# Fitting a nanobody to a polyketide cyclase

The surface covered by the nanobody was a largely hydrophobic patch on a polyketide cyclase from Pseudomonadota. Helices and loops supplied mostly nonpolar side chains, while strands mixed tryptophan and methionine with threonine and arginine.

Target sequence: MKEETTFDFNMSALRVWSLISDLRGYARWHPIYRIAGDAERGAEMDVTWLLFKGDRKMTTQMVINRLTKPQLIGWQMGVKGFLTFDERYEIEPIANGVSIHHSVECRGIIGGLVGRMMRKGLRRTMRVQDAAFLALLRRQSRLPGRSMRHHRRPIKPPPPPPGAAND

Starting nanobody sequence: QVQLQESGGGLVQAGGSLRLSCAASERLDENYPMGWYRQAPGKEREFVATIFYGGTAVYADSVKGRFTISRDNAKNTVYLQMNSLKPEDTAVYYCAAVLILPGAATMYWGQGTQVTVSS

Backbone model:
């Protein structure tokens, strides 16, 4: 079972990469994950899940199983062979920025059953994550009031003011 | 934190039967499949069986037709009925509960119970 989303944003692939691959920086934008490591192929690290708006926490391990700058980052969570979730972000350059492909694939002995059970929940969680990443991208682009949609024209952010650059 | 307590292990002759039980310390809902793993000396821990809250069960090929998993949701307890036991079933049997979230899973383990099948 695999769930996928796609959205476009007017930003360079390298800039999007610098944000999505900054795993420790997820604490500043990601609604669920707190990641205790850096993006290196084969790296294992703890991920803390913030549940019930942070009232409950669960820690899992994540293994970085894909890392191709600036195009692809991916990781696996769960118990290998039994039940795993493979999450990926792929950044594709397009005429007016990038197309960002986000996917989660459920695998393992019980992966088919769990995948069917969790399909709606996974779709909802991915939408929440994508909305948070889009909000981050908008803040980093410094384009007030602009909604993230399939836009065709890049808009350069204004120069940052002294002492307040990109908070 | 979920705690799991196994019971029912022991020594049995080949061809015999045992029933394992595992009780959870708190009520487990639909997000907690429960099951059994085993580890023989010198081998990796391996999957035996899992059962979902609604009663759907999954078995390792090596135990299909001989082992039956069941659960009593009111008692937060999972059972493993092991029939036609073979010496190769000798192992420490671990109860497990799996918390499933959209996009993650984590395991809670029991302490294990020894099953020894003599030839």
């Amino acid at each position: 079972m695999k769930e996928e989303t796609t959205f476009d944003f007017n930003m360079s692939a390298l800039r999007v990469w610098s944000l999505i691959s900054d795993l420790r920086g997820y604490a500043r934008w990601h609604p669920i994950y707190r990641i205790a490591g850096d993006a290196e192929r084969g790296a294992e690290m703890d991920v803390t899940w913030l549940l019930f708006k942070g009232d409950r926490k669960m820690t899992t391990q994540m293994v970085i199983n894909r890392l191709t700058k600036p195009q692809l980052i991916g990781w696996q969570m769960g118990v290998k062979g039994f039940l795993t979730f493979d999450e990926r972000y792929e950044i594709e350059p397009i005429a007016n920025g990038v197309s960002i492909h986000h996917s989660v694939e459920c695998r393992g002995i019980i992966g088919g059953l769990v995948g069917r059970m969790m399909r709606k929940g996974l779709r909802r969680t991915m939408r929440v994550q994508d909305a948070a990443f889009l909000a981050l991208l908008r803040r980093q682009s410094r384009l007030p009031g602009r909604s993230m949609r399939h836009h065709r024209r890049p808009i350069k952010p204004p120069p940052p003011p002294p002492g307040a650059a990109n908070d | 934190q979920v705690q799991l307590q196994e019971s029912g292990g022991g020594l049995v002759q080949a061809g015999g039967s045992l029933r394992l039980s595992c009780a959870a310390s708190e009520r487990l809902d639909e997000n907690y499949p429960m099951g059994w793993y085993r580890q023989a000396p010198g081998k990796e821990r391996e999957f035996v069986a899992t059962i979902f809250y609604g009663g759907t069960a999954v078995y390792a090929d090596s135990v299909k037709g001989r082992f039956t998993i069941s659960r009593d949701n009111a008692k937060n307890t999972v059972y493993l009925q092991m029939n036609s036991l073979k010496p190769e079933d000798t192992a420490v049997y671990y109860c497990a509960a799996v918390l499933i979230l959209p996009g993650a899973a984590t395991m809670y383990w029991g302490q294990g119970t020894q099953v020894t099948v003599s030839s």

All structures and binding effects described here were model predictions, not experimental findings. Residues were numbered sequentially along each chain, without an antibody numbering scheme. Each trial modified the best design so far, called the working design, and was compared with it.

## Trial 1: Y32F

Y32F had no expected effect on affinity. In CDR1, the tyrosine had formed a hydrogen bond with target R56, whereas phenylalanine, lacking the hydroxyl, made no lasting contact. The bond apparently contributed little, and Y32 was retained.

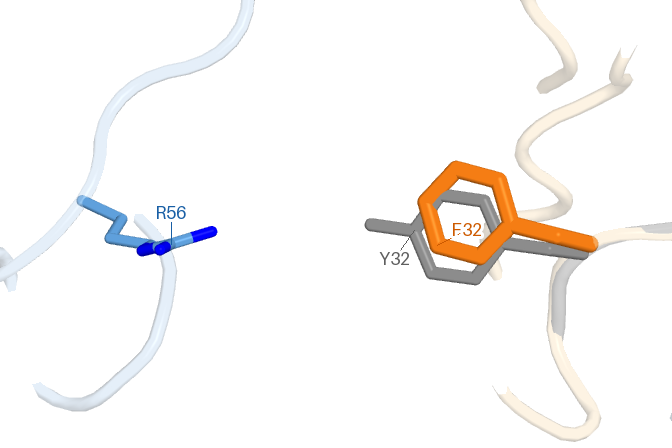
Y32F near target R56, with the old side chain gray, the new one orange and the target blue. The close-ups each come from a single predicted structure, whose polar contacts are dashed; some don't hold up in repeat predictions, and the text doesn't count them.

## Trial 2: L101Y/M107R

L101Y/M107R, both in CDR3, yielded a binder predicted to be tighter. Tyrosine kept the leucine's contact with target L51 but not W49, and arginine kept the methionine's contact with target V79 but not F82. Framework Y37 also left F82.

However, hydrogen bonds appeared from the binder's A105 backbone to target T60, and from binder T106 to the target's T59 backbone. These suggested a better-seated loop, although neither replacement could be credited alone. Both entered the working design.

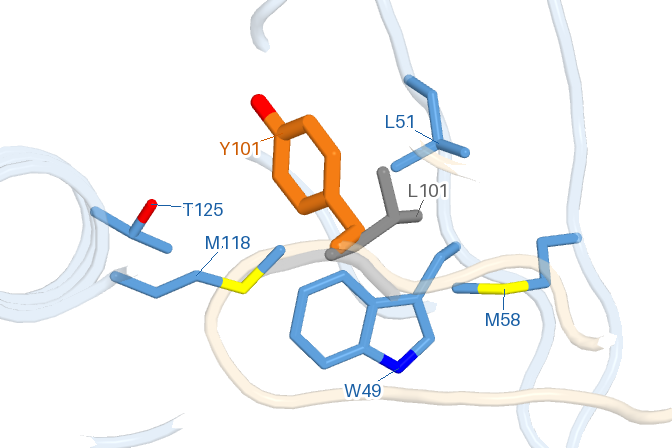
L101Y among target W49, L51, M58 and M118.

## Trial 3: T106N

With T106N in place, predicted binding was weaker. At this CDR3 position, both threonine and asparagine lay against target M58 and hydrogen-bonded to the T59 backbone, so the contacts did not explain the loss. T106 stayed.

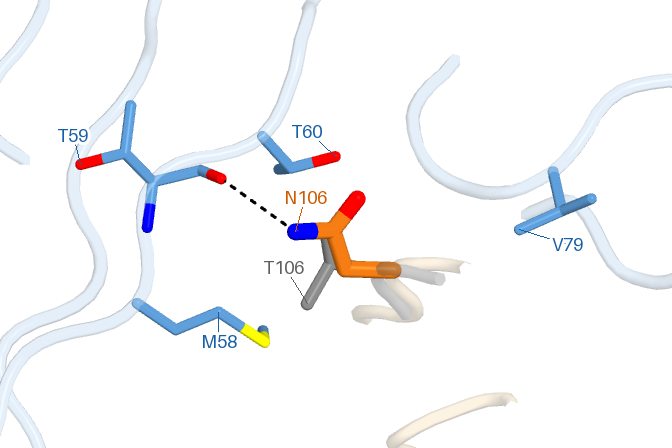
T106N beside target M58, T59 and T60.

## Trial 4: Y101I/A104M

No change in affinity was expected from Y101I/A104M. In CDR3, isoleucine added target W49 to the existing L51 contact, and methionine reached beyond the alanine's partner, W49, to target M58 and T60. Binder T106 lost its hydrogen bond to target T59, perhaps offsetting the extra packing. Neither replacement was kept.

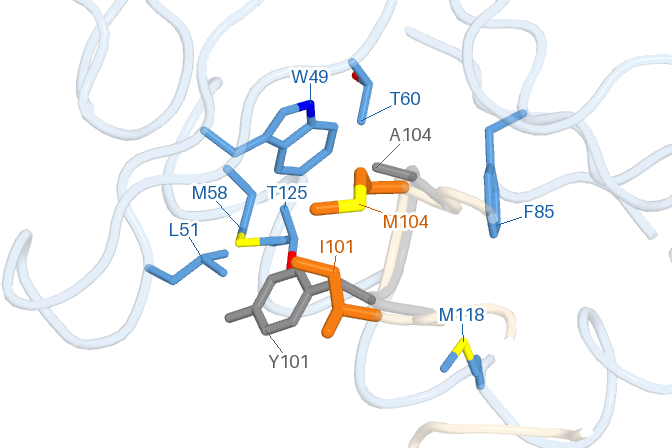
Y101I/A104M with target W49, L51, M58 and T60.

## Trial 5: V58L/A105Q

V58L/A105Q gave a far looser binder in the predictions. Binder V58, in CDR2, had only grazed target I109, I110 and L113, while A105, in CDR3, had rested against target L83 and bonded to T60 through its backbone. The variant could not be placed reliably. Glutamine may have been too large for the alanine's site, but the replacements were not tested separately. Both were discarded.

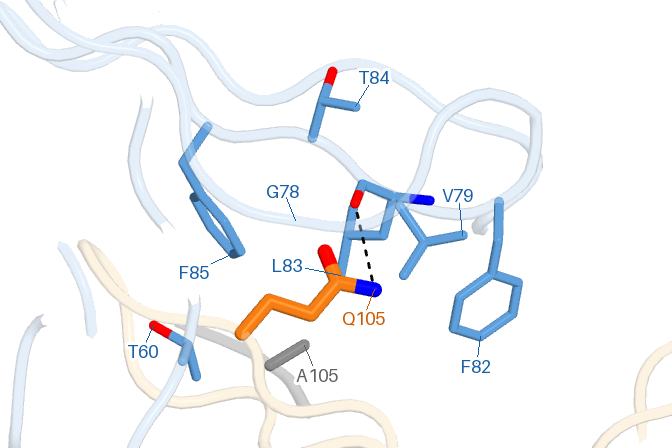
A105Q near target T60, V79, F82 and L83.

## Trial 6: R107I

With R107I in CDR3, modelled binding was about the same as for the working design. Isoleucine preserved the contact with target V79 and added F82. Binder Y37 also regained F82, and binder T50 and V58 met target I110.

In exchange, binder T50, I100 and P102 lost contact with target F82, L83 and M118, respectively. Packing seemed merely to have been redistributed, and R107 remained.

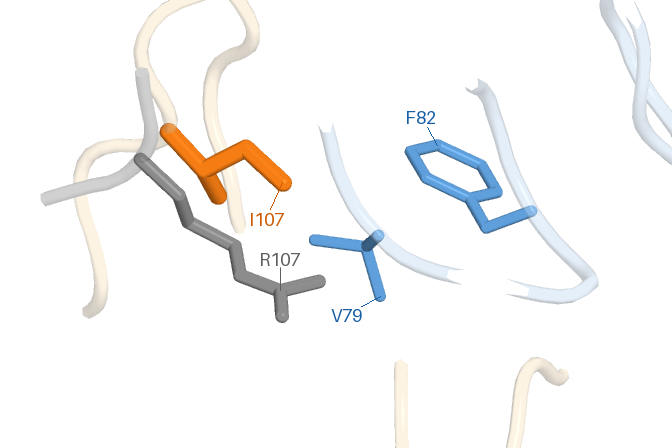
R107I beside target V79 and F82.

## Trial 7: V98K

The predicted effect of V98K on affinity was strongly detrimental. This CDR3 valine had sat against target F82, and no dependable binding arrangement emerged for the lysine variant. Burying a long, charged side chain in a nonpolar site was probably costly. V98 was retained.

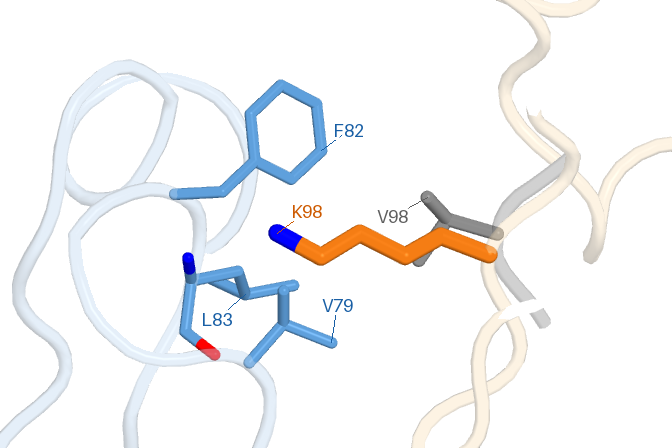
V98K laid onto the earlier design's pose, near target V79, F82 and L83.

## Trial 8: P102Q

P102Q produced a binder computed to be looser. The CDR3 proline had nestled against the target's helical residues M118, G121 and L122, whereas glutamine contacted target T125 and hydrogen-bonded to it. The new bond apparently could not make up for the fit or rigidity of the ring, and proline stayed.

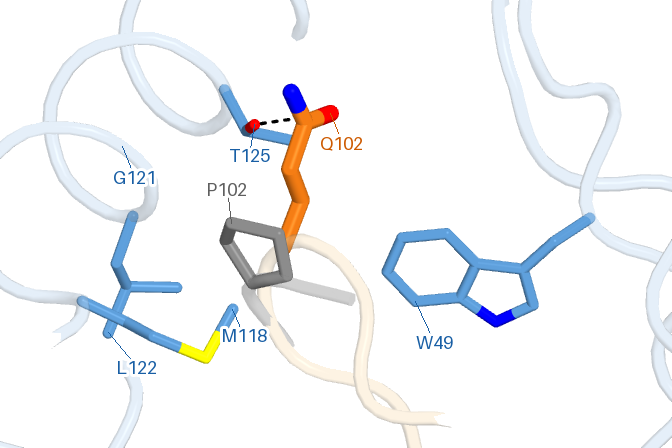
P102Q alongside target M118, G121, L122 and T125.

## Trial 9: P33V

With P33V in place, predicted binding was stronger. This CDR1 proline had made no persistent target contact, and valine only brushed target F82 and I110. Elsewhere, binder Y101 gained a hydrogen bond to target R56. The benefit may have been indirect, since removing proline relaxes a backbone constraint. P33V joined the working design.

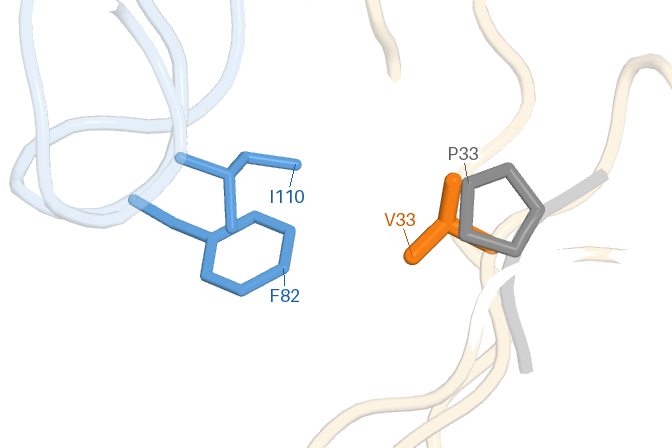
P33V near target F82 and I110.

## Trial 10: Y101F/A105K

The computed effect of Y101F/A105K on affinity was severely detrimental. Phenylalanine kept target L51 and M58 and added W49, but lost the bond to R56. Lysine formed a salt bridge with target E44 and touched Q61, giving up the alanine's contact with target L83 and backbone bond to T60.

Binder V33 gained target F82, but I100 lost target M118, and P102 traded target G121 and L122 for W49 and F85. CDR3 appeared to have shifted, at a cost the salt bridge did not repay. Neither replacement was adopted.

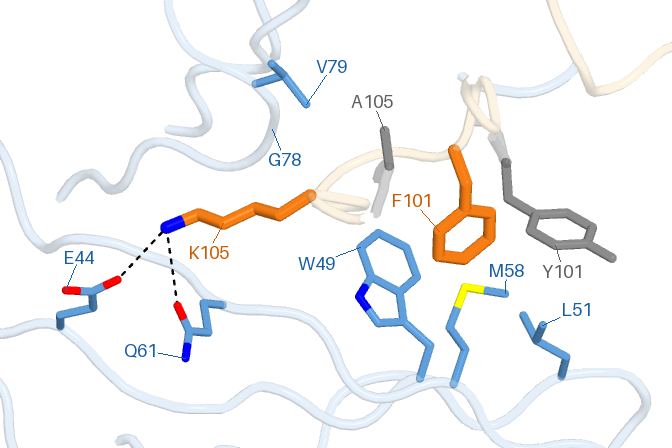
Y101F/A105K with target E44, W49, L51, M58 and Q61.

## Trial 11: V98I

V98I yielded a binder expected to be looser. Isoleucine contacted target F82 just as valine had, so the contacts offered no explanation. Together with V98K, the result suggested limited room even for a nonpolar side chain. Valine was kept.

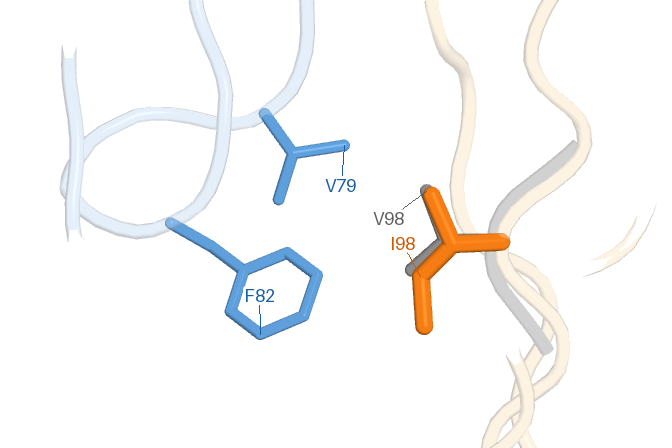
V98I beside target V79 and F82.

## Trial 12: G103A/A105D

With G103A/A105D in CDR3, modelled binding was far weaker. Alanine pressed against target W49, T60 and M77, where glycine had only skimmed the surface. Aspartate lost the contact with target L83 and the backbone bond to T60, making only glancing contacts.

Despite some new packing elsewhere, binder I100 lost target V114, and Y101 lost target L51 and R56. An uncompensated charge, a crowded turn or both could have been responsible. The pair was discarded.

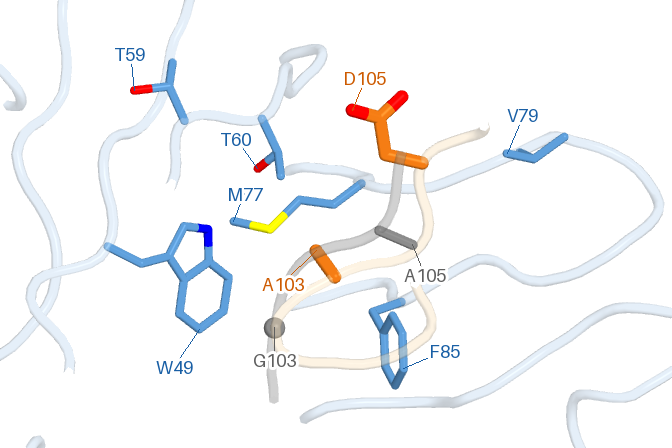
G103A/A105D near target W49, T60, M77 and V79, with the old binder laid onto the new pose.

## Trial 13: A104S

The predicted effect of A104S on affinity was beneficial. Serine kept this CDR3 position against target W49, added M77, and hydrogen-bonded to target T60 and the G78 backbone. Binder V33 and Y101 gained contacts with target I110 and W49, respectively.

The bonds from binder Y101 to target R56 and from the A105 backbone to target T60 disappeared. A small hydroxyl that satisfied nearby polar groups plausibly outweighed these losses, and A104S entered the working design.

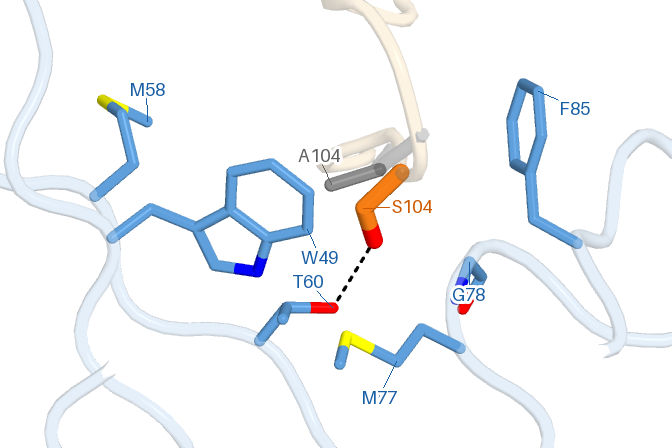
A104S among target W49, T60, M77 and G78.

## Trial 14: Y108F

Y108F gave a binder predicted to be equivalent to the working design. In CDR3, phenylalanine settled against target M58, which tyrosine had scarcely reached. Binder A105 and T106 regained their hydrogen bonds to target T60 and T59, while P102 lost target L122. These changes brought no evident net benefit, so Y108 stayed.

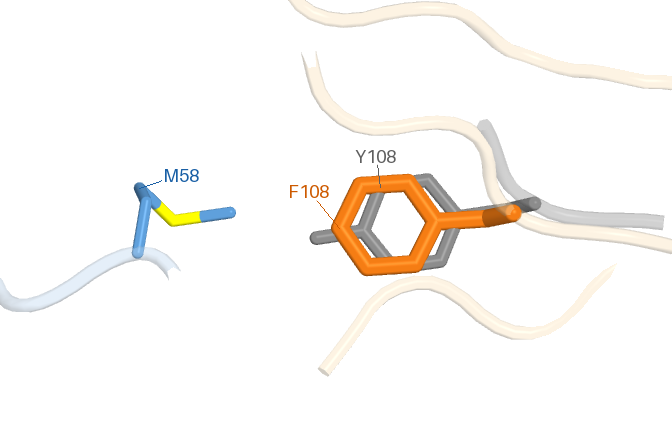
Y108F beside target M58.

## Trial 15: Y101F

With Y101F alone, computed binding was about the same. The ring kept target W49, L51 and M58 and added T60, while binder T106 lost target M58. The hydroxyl thus seemed dispensable. This pointed to A105K as the likelier cause of the loss in trial 10, although the working design had since acquired A104S. Y101 was retained.

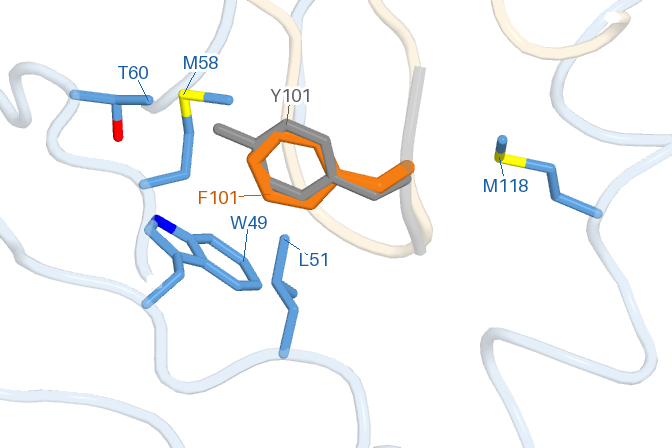
Y101F among target W49, L51, M58 and T60.

## The final design

The best design carried P33V/L101Y/A104S/M107R. It was predicted to bind far better than the starting nanobody, and its interface was modelled with confidence.

Final sequence: QVQLQESGGGLVQAGGSLRLSCAASERLDENYVMGWYRQAPGKEREFVATIFYGGTAVYADSVKGRFTISRDNAKNTVYLQMNSLKPEDTAVYYCAAVLIYPGSATRYWGQGTQVTVSS

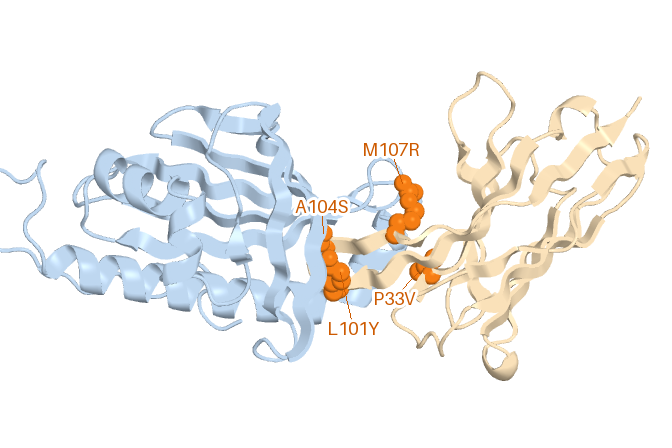
The final complex, with the target pale blue, the binder pale orange and the side chains of P33V/L101Y/A104S/M107R as orange spheres.

## What the target wanted from a binder

The predictions favored a mostly hydrophobic interface led by CDR3. Binder V98 met target F82, I100 spanned target L83, V114 and M118, and P102 fitted the helical surface. Outside CDR3, F47, T50 and F52 together covered target F82, I109, I110 and neighboring helical residues.

Compact side chains were preferred at several binder positions: valine at 33 and 98, proline at 102, a hydrogen-bonding serine at 104 and threonine at 106. Position 101 accepted tyrosine or phenylalanine, as did 32 and 108, and 107 accepted arginine or isoleucine.

The predictions argued against enlarging or charging position 98 and against placing glutamine at 102. Alanine also seemed the safest choice at 105, since every variant with a larger polar or charged residue there fared far worse, although each carried a second replacement. New polar contacts did not appear to pay when they displaced the loop's existing packing.